# Antibody Fv substitutions against a DUF2945 domain-containing protein from Bdellovibrionota

Target: MSSNKMYEIGDSIQWNWMGGIIKGEILEIYHQPVTKEIKGKSIKRNGSSEKPAFLVRSEAGNLALKLVTEISRRSNKKSAAT

Starting Fv, numbered sequentially along each chain: VH: EVQLQESGPSLVKPSQTLSLTCSVTGDSRSTSYSSWIRKFPGNKLEYMGYIRSRGKTYYHPSLKSRISITRDTSKNQYYLQLNSVTTEDTATYYCARDLQDYWGQGTSVTVSS VL: DIVLTQSPATLSVTPGDSVSLSCRASQSLQGDLHWYQQKSHESPRLLIKYTSMLTSGIPSRFSGSGSGTDFTLSINSVETEDFGMYFCQQFDFANQTFGGGTKLEIK

Predicted structure:
Amino acid sequence: MSSNKMYEIGDSIQWNWMGGIIKGEILEIYHQPVTKEIKGKSIKRNGSSEKPAFLVRSEAGNLALKLVTEISRRSNKKSAAT
Amino acid sequence: EVQLQESGPSLVKPSQTLSLTCSVTGDSRSTSYSSWIRKFPGNKLEYMGYIRSRGKTYYHPSLKSRISITRDTSKNQYYLQLNSVTTEDTATYYCARDLQDYWGQGTSVTVSS
Amino acid sequence: DIVLTQSPATLSVTPGDSVSLSCRASQSLQGDLHWYQQKSHESPRLLIKYTSMLTSGIPSRFSGSGSGTDFTLSINSVETEDFGMYFCQQFDFANQTFGGGTKLEIK
């Protein structure tokens, strides 16, 4: 199974924001275009069967909409090479 | 449209195992998770646990010694087993999907001699 | 364990009134507070997700707010179909807790 293609609700993931890595988890998965109001702003992602969109929440509690191409998996154990 | 329906016995004797089935229609996606929730007399809700699409489970700590949640993905069914029941397990049992966007109709279970 | 305390236990109102239902958490939450309605002989129905996100198909007279330990469900101009039980729920995949409920009833 391709681990980066088979996300499920509750998976630990990360994404880039302003040059840094934001850690969080998947709350919802959309296989069609989706629009959400987040912090008073209308945010849209054009999800599809091939490139789903995700409602995600950071460790700080902030919500975001991301396409599958904008996120990656997190392991529970970090690489020892830091 | 997703629909869930609970089934199983309405009466179970103390010390026996309660076994319930949740049948799901209208949803073939493998990315969802399924939950069991119960409502006691007096309108108190208790979250019992979930099973993720890949089969990983979580059980509420108060039930962990007695509960099992399993699934059969080919039948799109989820199962609850609750061992060693007492009258305190009398409740309406619900299955639910994802962040409880979808709920079954509930099945009333009485535990009595 | 997280405890959710809902108040009041019962709220008697006339259709057209605007009301607020309180849910207080025993420790700060990360926005994982959800609201459900349950009418007599029906299953619970999700109203509000993640503190303030209205669920699709729910009337806009419902809204949610709050942060930290204090959360509120507001119903602007109660309609006769709104009477029933209201529950808050804290949900993350490690902990899931329901509040004790508020009964909204006709005066």

All structures and effects reported here were computed predictions, not measurements.

## Contacts of CDR-H1, CDR-L1 and CDR-L3

Consider heavy-chain R29V/light-chain D32S, which was predicted to worsen binding greatly. In the parent, R29 grazed target H31, and D32 formed a salt bridge with target R57. Both charges were removed, but the mutant could not be placed reliably on the target, and neither substitution could be singled out.

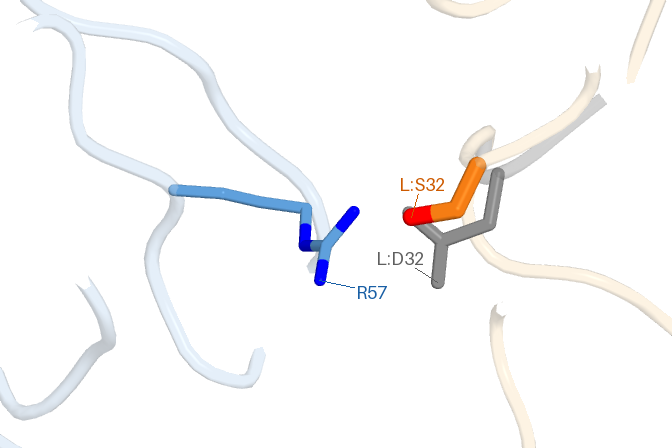
Light-chain D32S beside target R57, overlaid on the parent's pose, with the old side chain gray, the new one orange and target residues blue. Throughout, dashed lines are the polar contacts of just the one model drawn; the discussion ignores those that don't recur across predictions.

The modelled interaction between the target and the heavy-chain R29G/light-chain F93Y mutant suffered severely. F93, in CDR-L3, had rested against target I9 and G10, while R29 had only brushed H31. No dependable binding mode emerged to separate their effects.

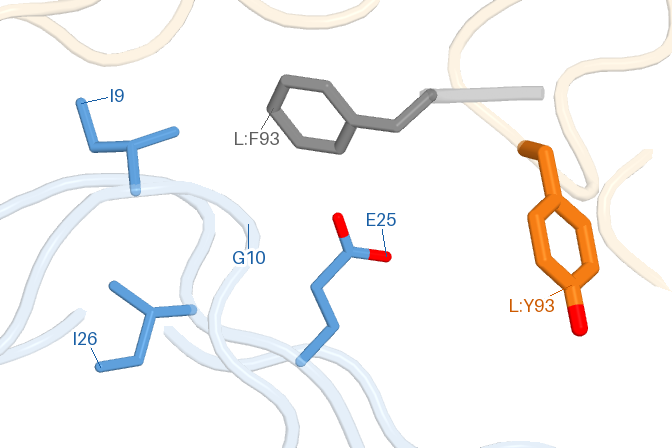
Light-chain F93Y near target I9, G10, E25 and I26.

Light-chain F93Y alone was expected to weaken the complex greatly, and its pose was again uncertain. Tyrosine adds only a hydroxyl to phenylalanine, so the site at target I9 and G10 may have lacked room or a hydrogen-bond partner for that group.

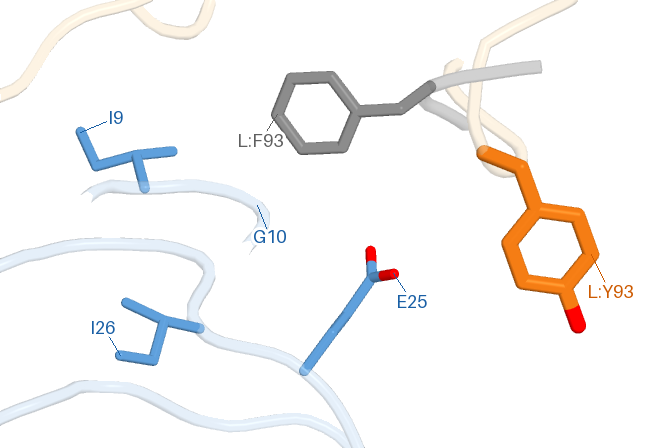
Light-chain F93Y overlaid on the parent's pose, near target I9, G10, E25 and I26.

## The E8–D11 patch and the aromatic contacts

Heavy-chain R54L/light-chain F93M was predicted to worsen binding. R54, in CDR-H2, had formed salt bridges with target E8 and D11 and hydrogen-bonded to the M6 backbone, despite lying near the like-charged R73. Leucine can make neither side-chain interaction, and methionine removed the ring that lay against target I9 and G10. The mutant's pose was unresolved, and either loss could have mattered.

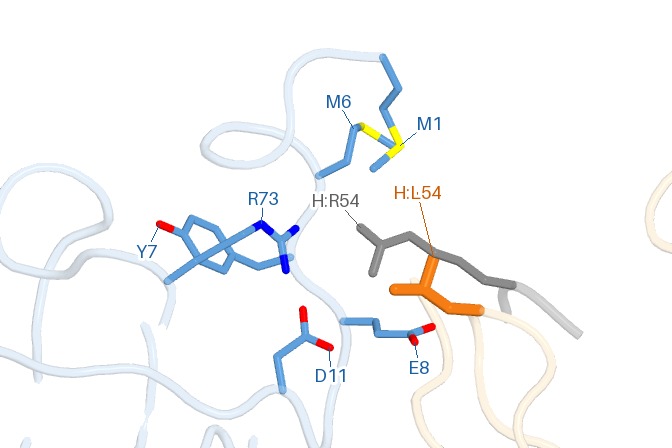
Heavy-chain R54L overlaid on the parent's pose, near target M6, E8, D11 and R73.

The computed interaction with the light-chain D32G/Y50F mutant deteriorated sharply. Y50, in CDR-L2, had lain against target L27, E28, L55 and L63 and hydrogen-bonded to E28. Phenylalanine kept the ring without the hydroxyl, while glycine removed the charge that paired with target R57. With no trustworthy pose, the cause remained open.

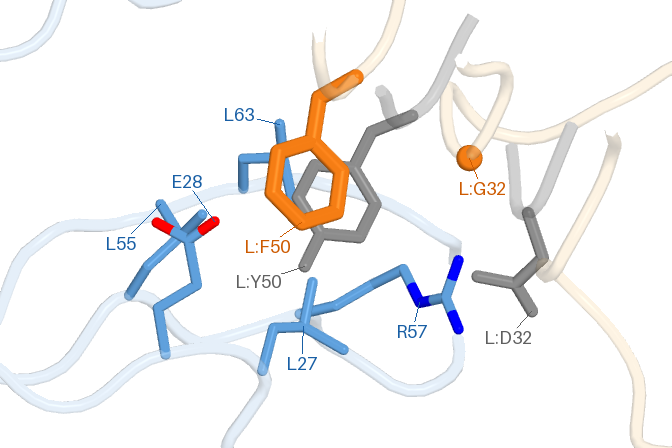
Light-chain Y50F and D32G near target L27, E28, L55, R57 and L63.

Heavy-chain R54Y was expected to weaken the complex, and no clear pose was found. Tyrosine can donate a hydrogen bond but cannot form salt bridges with target E8 and D11, which suggested that this acidic patch favored a positive charge.

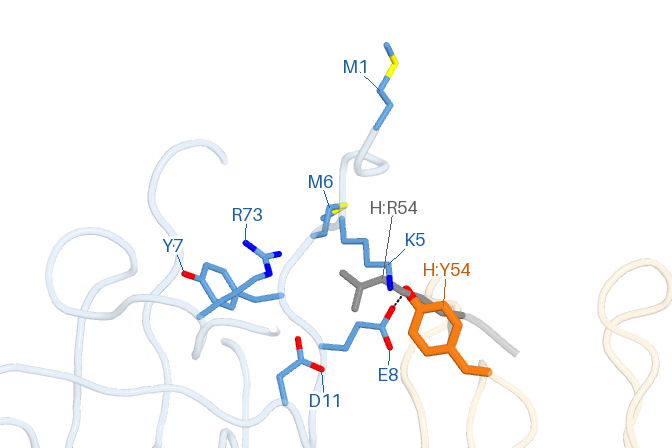
Heavy-chain R54Y near target M6, E8, D11 and R73.

Consider heavy-chain R52Q/light-chain F93N, for which predicted binding was far poorer. R52 had also paired with target E8 and D11, and glutamine neutralized it. Asparagine put a small polar group where a ring had covered target I9 and G10. Both changes were plausibly costly, but the model gave no reliable arrangement.

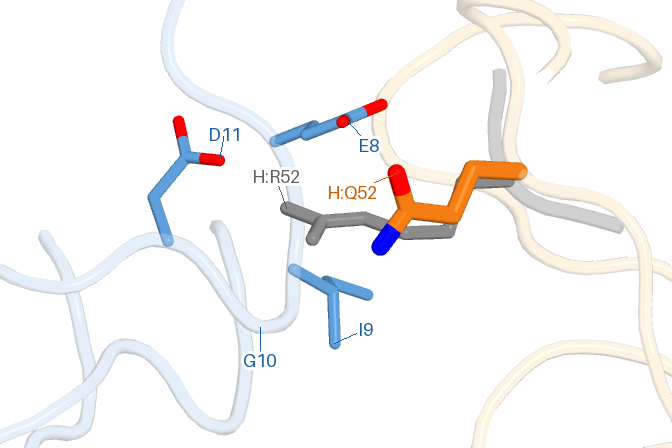
Heavy-chain R52Q overlaid on the parent's pose, near target E8, I9, G10 and D11.

The predicted interaction with the light-chain F93I mutant suffered heavily, and its placement was uncertain. Hydrophobicity alone thus seemed insufficient at target I9 and G10, where a flat ring probably fitted better than a branched side chain.

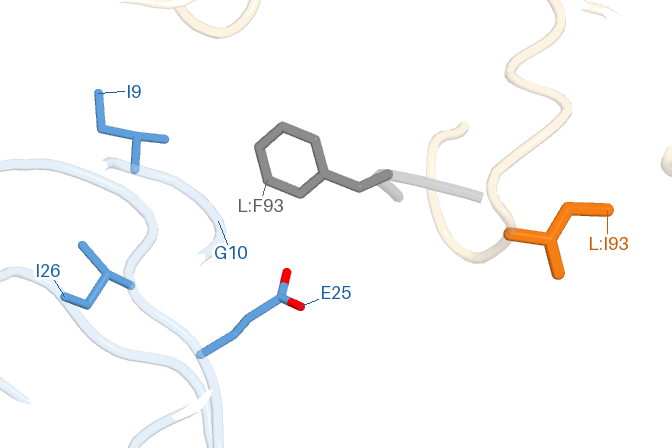
Light-chain F93I overlaid on the parent's pose, near target I9, G10, E25 and I26.

## The light-chain side, from target K36 to L63

Light-chain D32S/T55V was expected to strengthen the complex, and this mutant became the parent. S32 gave up the salt bridge and only grazed target R57, while position 55 made no persistent target contact as either threonine or valine. Elsewhere, heavy-chain T31 gained packing against target M6. These contacts did not readily explain the gain, but the salt bridge appeared dispensable, pointing to R29V as a likely liability in the first mutant.

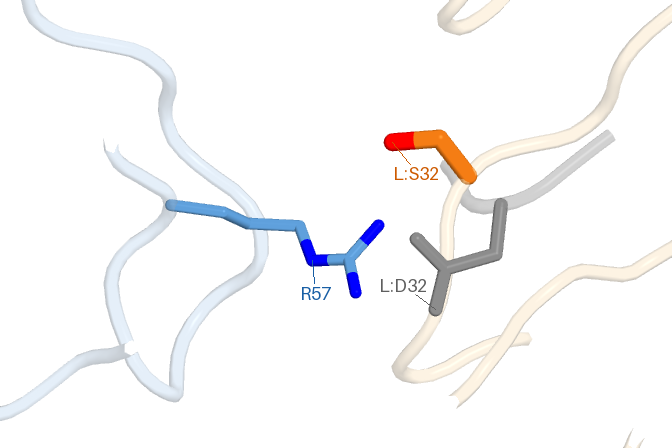
Light-chain D32S beside target R57.

Heavy-chain S30R/light-chain M53Y was predicted to worsen binding. Position 30 exchanged a glancing contact with target M6 for equally faint ones with I29, Y30 and H31. Position 53 shifted from target K36 to E37 and L63. Heavy-chain R54 also lost its backbone hydrogen bond to target E8, so the larger side chains may have disturbed the fit at the acidic patch.

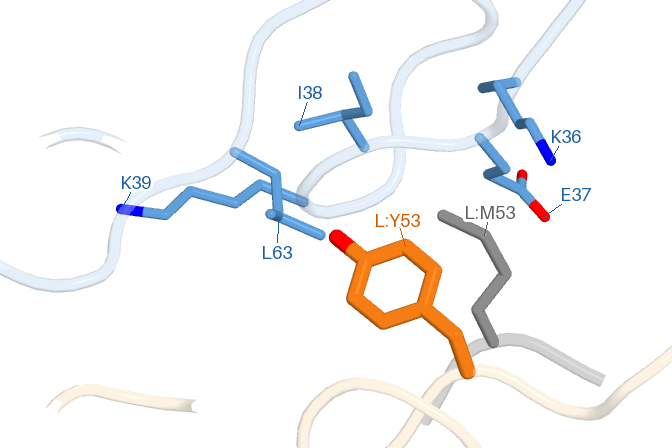
Light-chain M53Y near target K36, E37 and L63.

The modelled interaction with the heavy-chain Y33I/light-chain G31W mutant was essentially unaffected, and the parent was retained. I33 contacted target I9 as tyrosine had. W31 lay against target G61 and L63, whereas glycine had only skimmed R57. Heavy-chain D98 and L99 gained contacts with target I9 and L27, respectively, yet the added packing brought no net benefit.

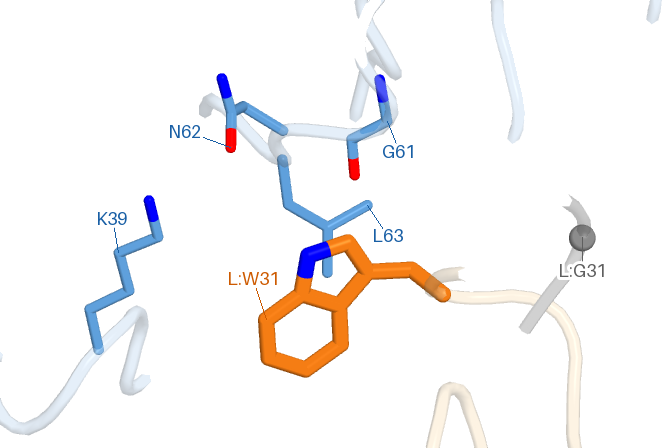
Light-chain G31W near target G61 and L63, with the parent overlaid on the mutant's pose.

Heavy-chain D98N/light-chain G31N was expected to strengthen the complex and was carried forward. N98, in CDR-H3, packed against target I9, which aspartate had scarcely reached, and N31 hydrogen-bonded to the target G61 backbone. Heavy-chain S32 gained packing with target E8 and I9 and a hydrogen bond to the I9 backbone, while heavy-chain T31 and R52 lost packing with M6 and G10, respectively. Removing a charge beside hydrophobic I9 and adding a backbone hydrogen bond could each have helped.

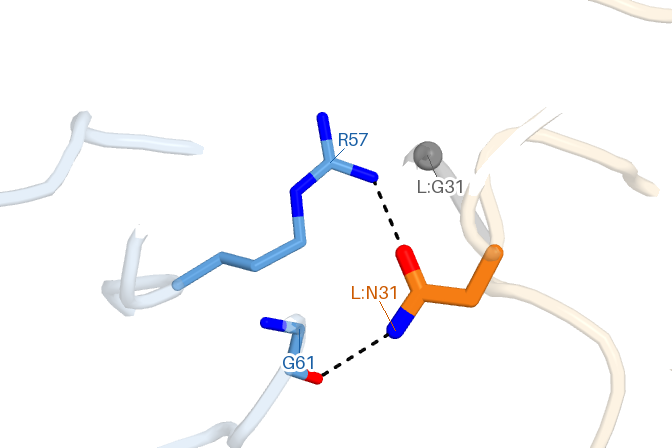
Light-chain G31N near target R57 and G61.

## Heavy-chain loops around target I9

Consider heavy-chain Y33L, which was predicted to improve binding and became the parent. Leucine, in CDR-H1, made less contact with target I9 than tyrosine had. However, heavy-chain R52 gained packing against target E8, and backbone hydrogen bonds formed from heavy-chain S53 to E8 and from light-chain N31 to R57. The benefit was probably indirect, with leucine letting nearby loops settle. Smaller size alone may not explain it, since isoleucine had given no gain alongside G31W.

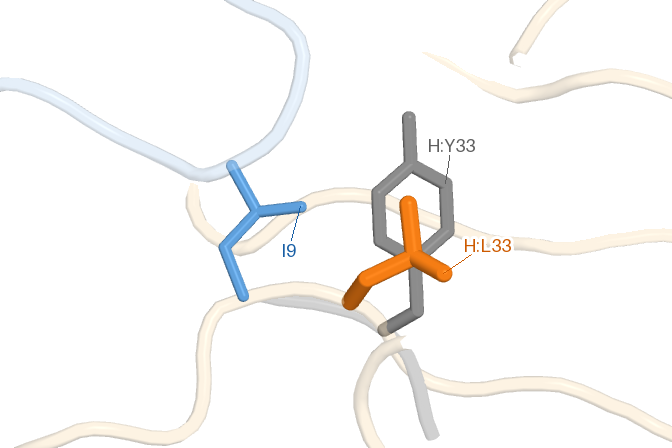
Heavy-chain Y33L beside target I9.

The computed interaction with the heavy-chain R29S/N98W mutant suffered. In this parent, R29 lay against target H31 and hydrogen-bonded to H31 and S49, whereas serine made no lasting contact. W98 reached target L27 as well as I9, and heavy-chain T31 gained contact with I29, but heavy-chain S32 lost its hydrogen bond to the I9 backbone. The extra packing apparently did not offset the lost polar contacts.

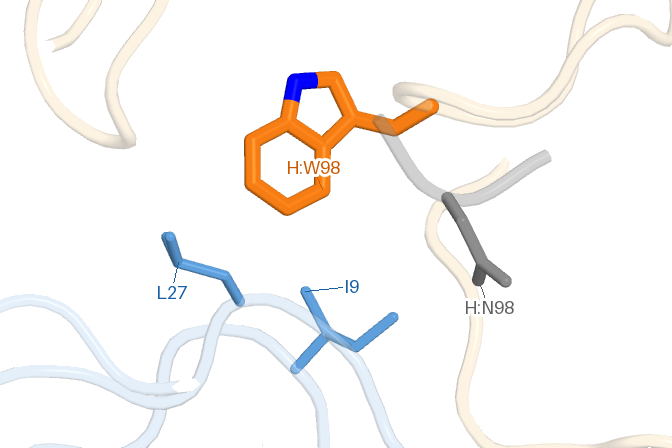
Heavy-chain N98W near target I9 and L27.

Heavy-chain R54W/light-chain F93Y was expected to weaken the complex greatly, and the mutant had no well-defined pose. Tryptophan removed the charge facing target E8 and D11. Tyrosine added a hydroxyl to a ring that by now contacted target I9, G10, E25 and L27. The result agreed with the earlier single substitutions at both positions.

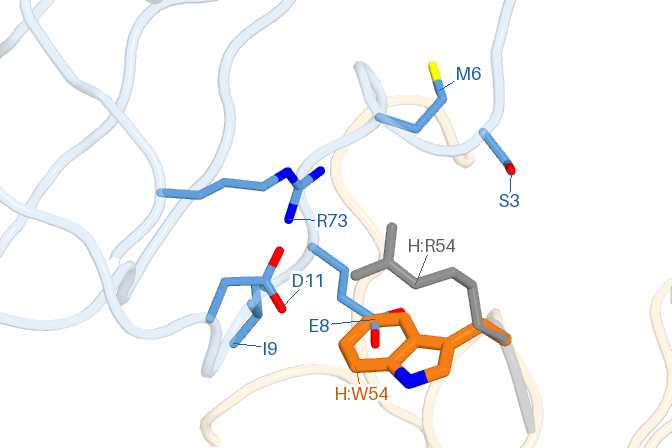
Heavy-chain R54W overlaid on the parent's pose, near target M6, E8, D11 and R73.

## The interface as a whole

The best design carried heavy-chain Y33L/D98N and light-chain G31N/D32S/T55V. Its interface was modelled with confidence, and its predicted binding was far better than that of the starting Fv.

Final Fv: VH: EVQLQESGPSLVKPSQTLSLTCSVTGDSRSTSLSSWIRKFPGNKLEYMGYIRSRGKTYYHPSLKSRISITRDTSKNQYYLQLNSVTTEDTATYYCARNLQDYWGQGTSVTVSS VL: DIVLTQSPATLSVTPGDSVSLSCRASQSLQNSLHWYQQKSHESPRLLIKYTSMLVSGIPSRFSGSGSGTDFTLSINSVETEDFGMYFCQQFDFANQTFGGGTKLEIK

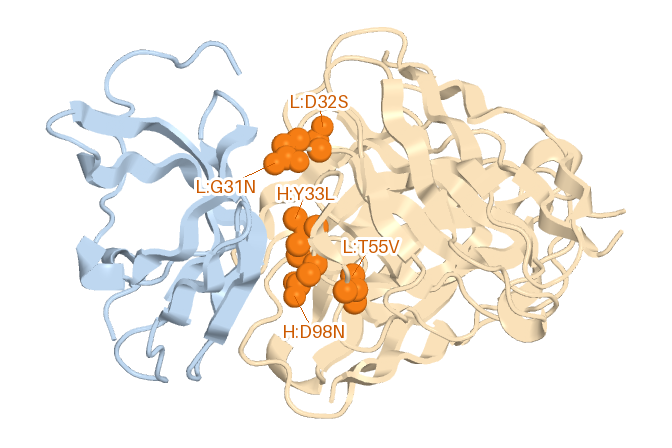
The final complex, with the target pale blue, the binder pale orange and side chains that differ from the start as orange spheres.

The predictions favored arginines at heavy-chain 52 and 54 against target E8 and D11, and phenylalanine at light-chain 93 against I9, G10, E25 and L27. Beside target I9, they favored leucine at heavy-chain 33 and neutral asparagine at heavy-chain 98. Light-chain N31 suited the target backbone at R57 and G61, and no salt bridge to R57 was needed. Evidence for both asparagines came from one paired substitution.

Heavy-chain R29 at target H31 and S49 also appeared worth keeping, as did light-chain Y50 at E28 and the hydrophobic L27, L55 and L63, although neither was changed alone. Light-chain K49 paired with target E28 but was never varied.

The predictions disfavored removing positive charge from CDR-H2 and replacing light-chain F93, even with tyrosine. Mutants that added bulky aromatics for extra packing brought no predicted gain, and some lost hydrogen bonds around target E8 and I9.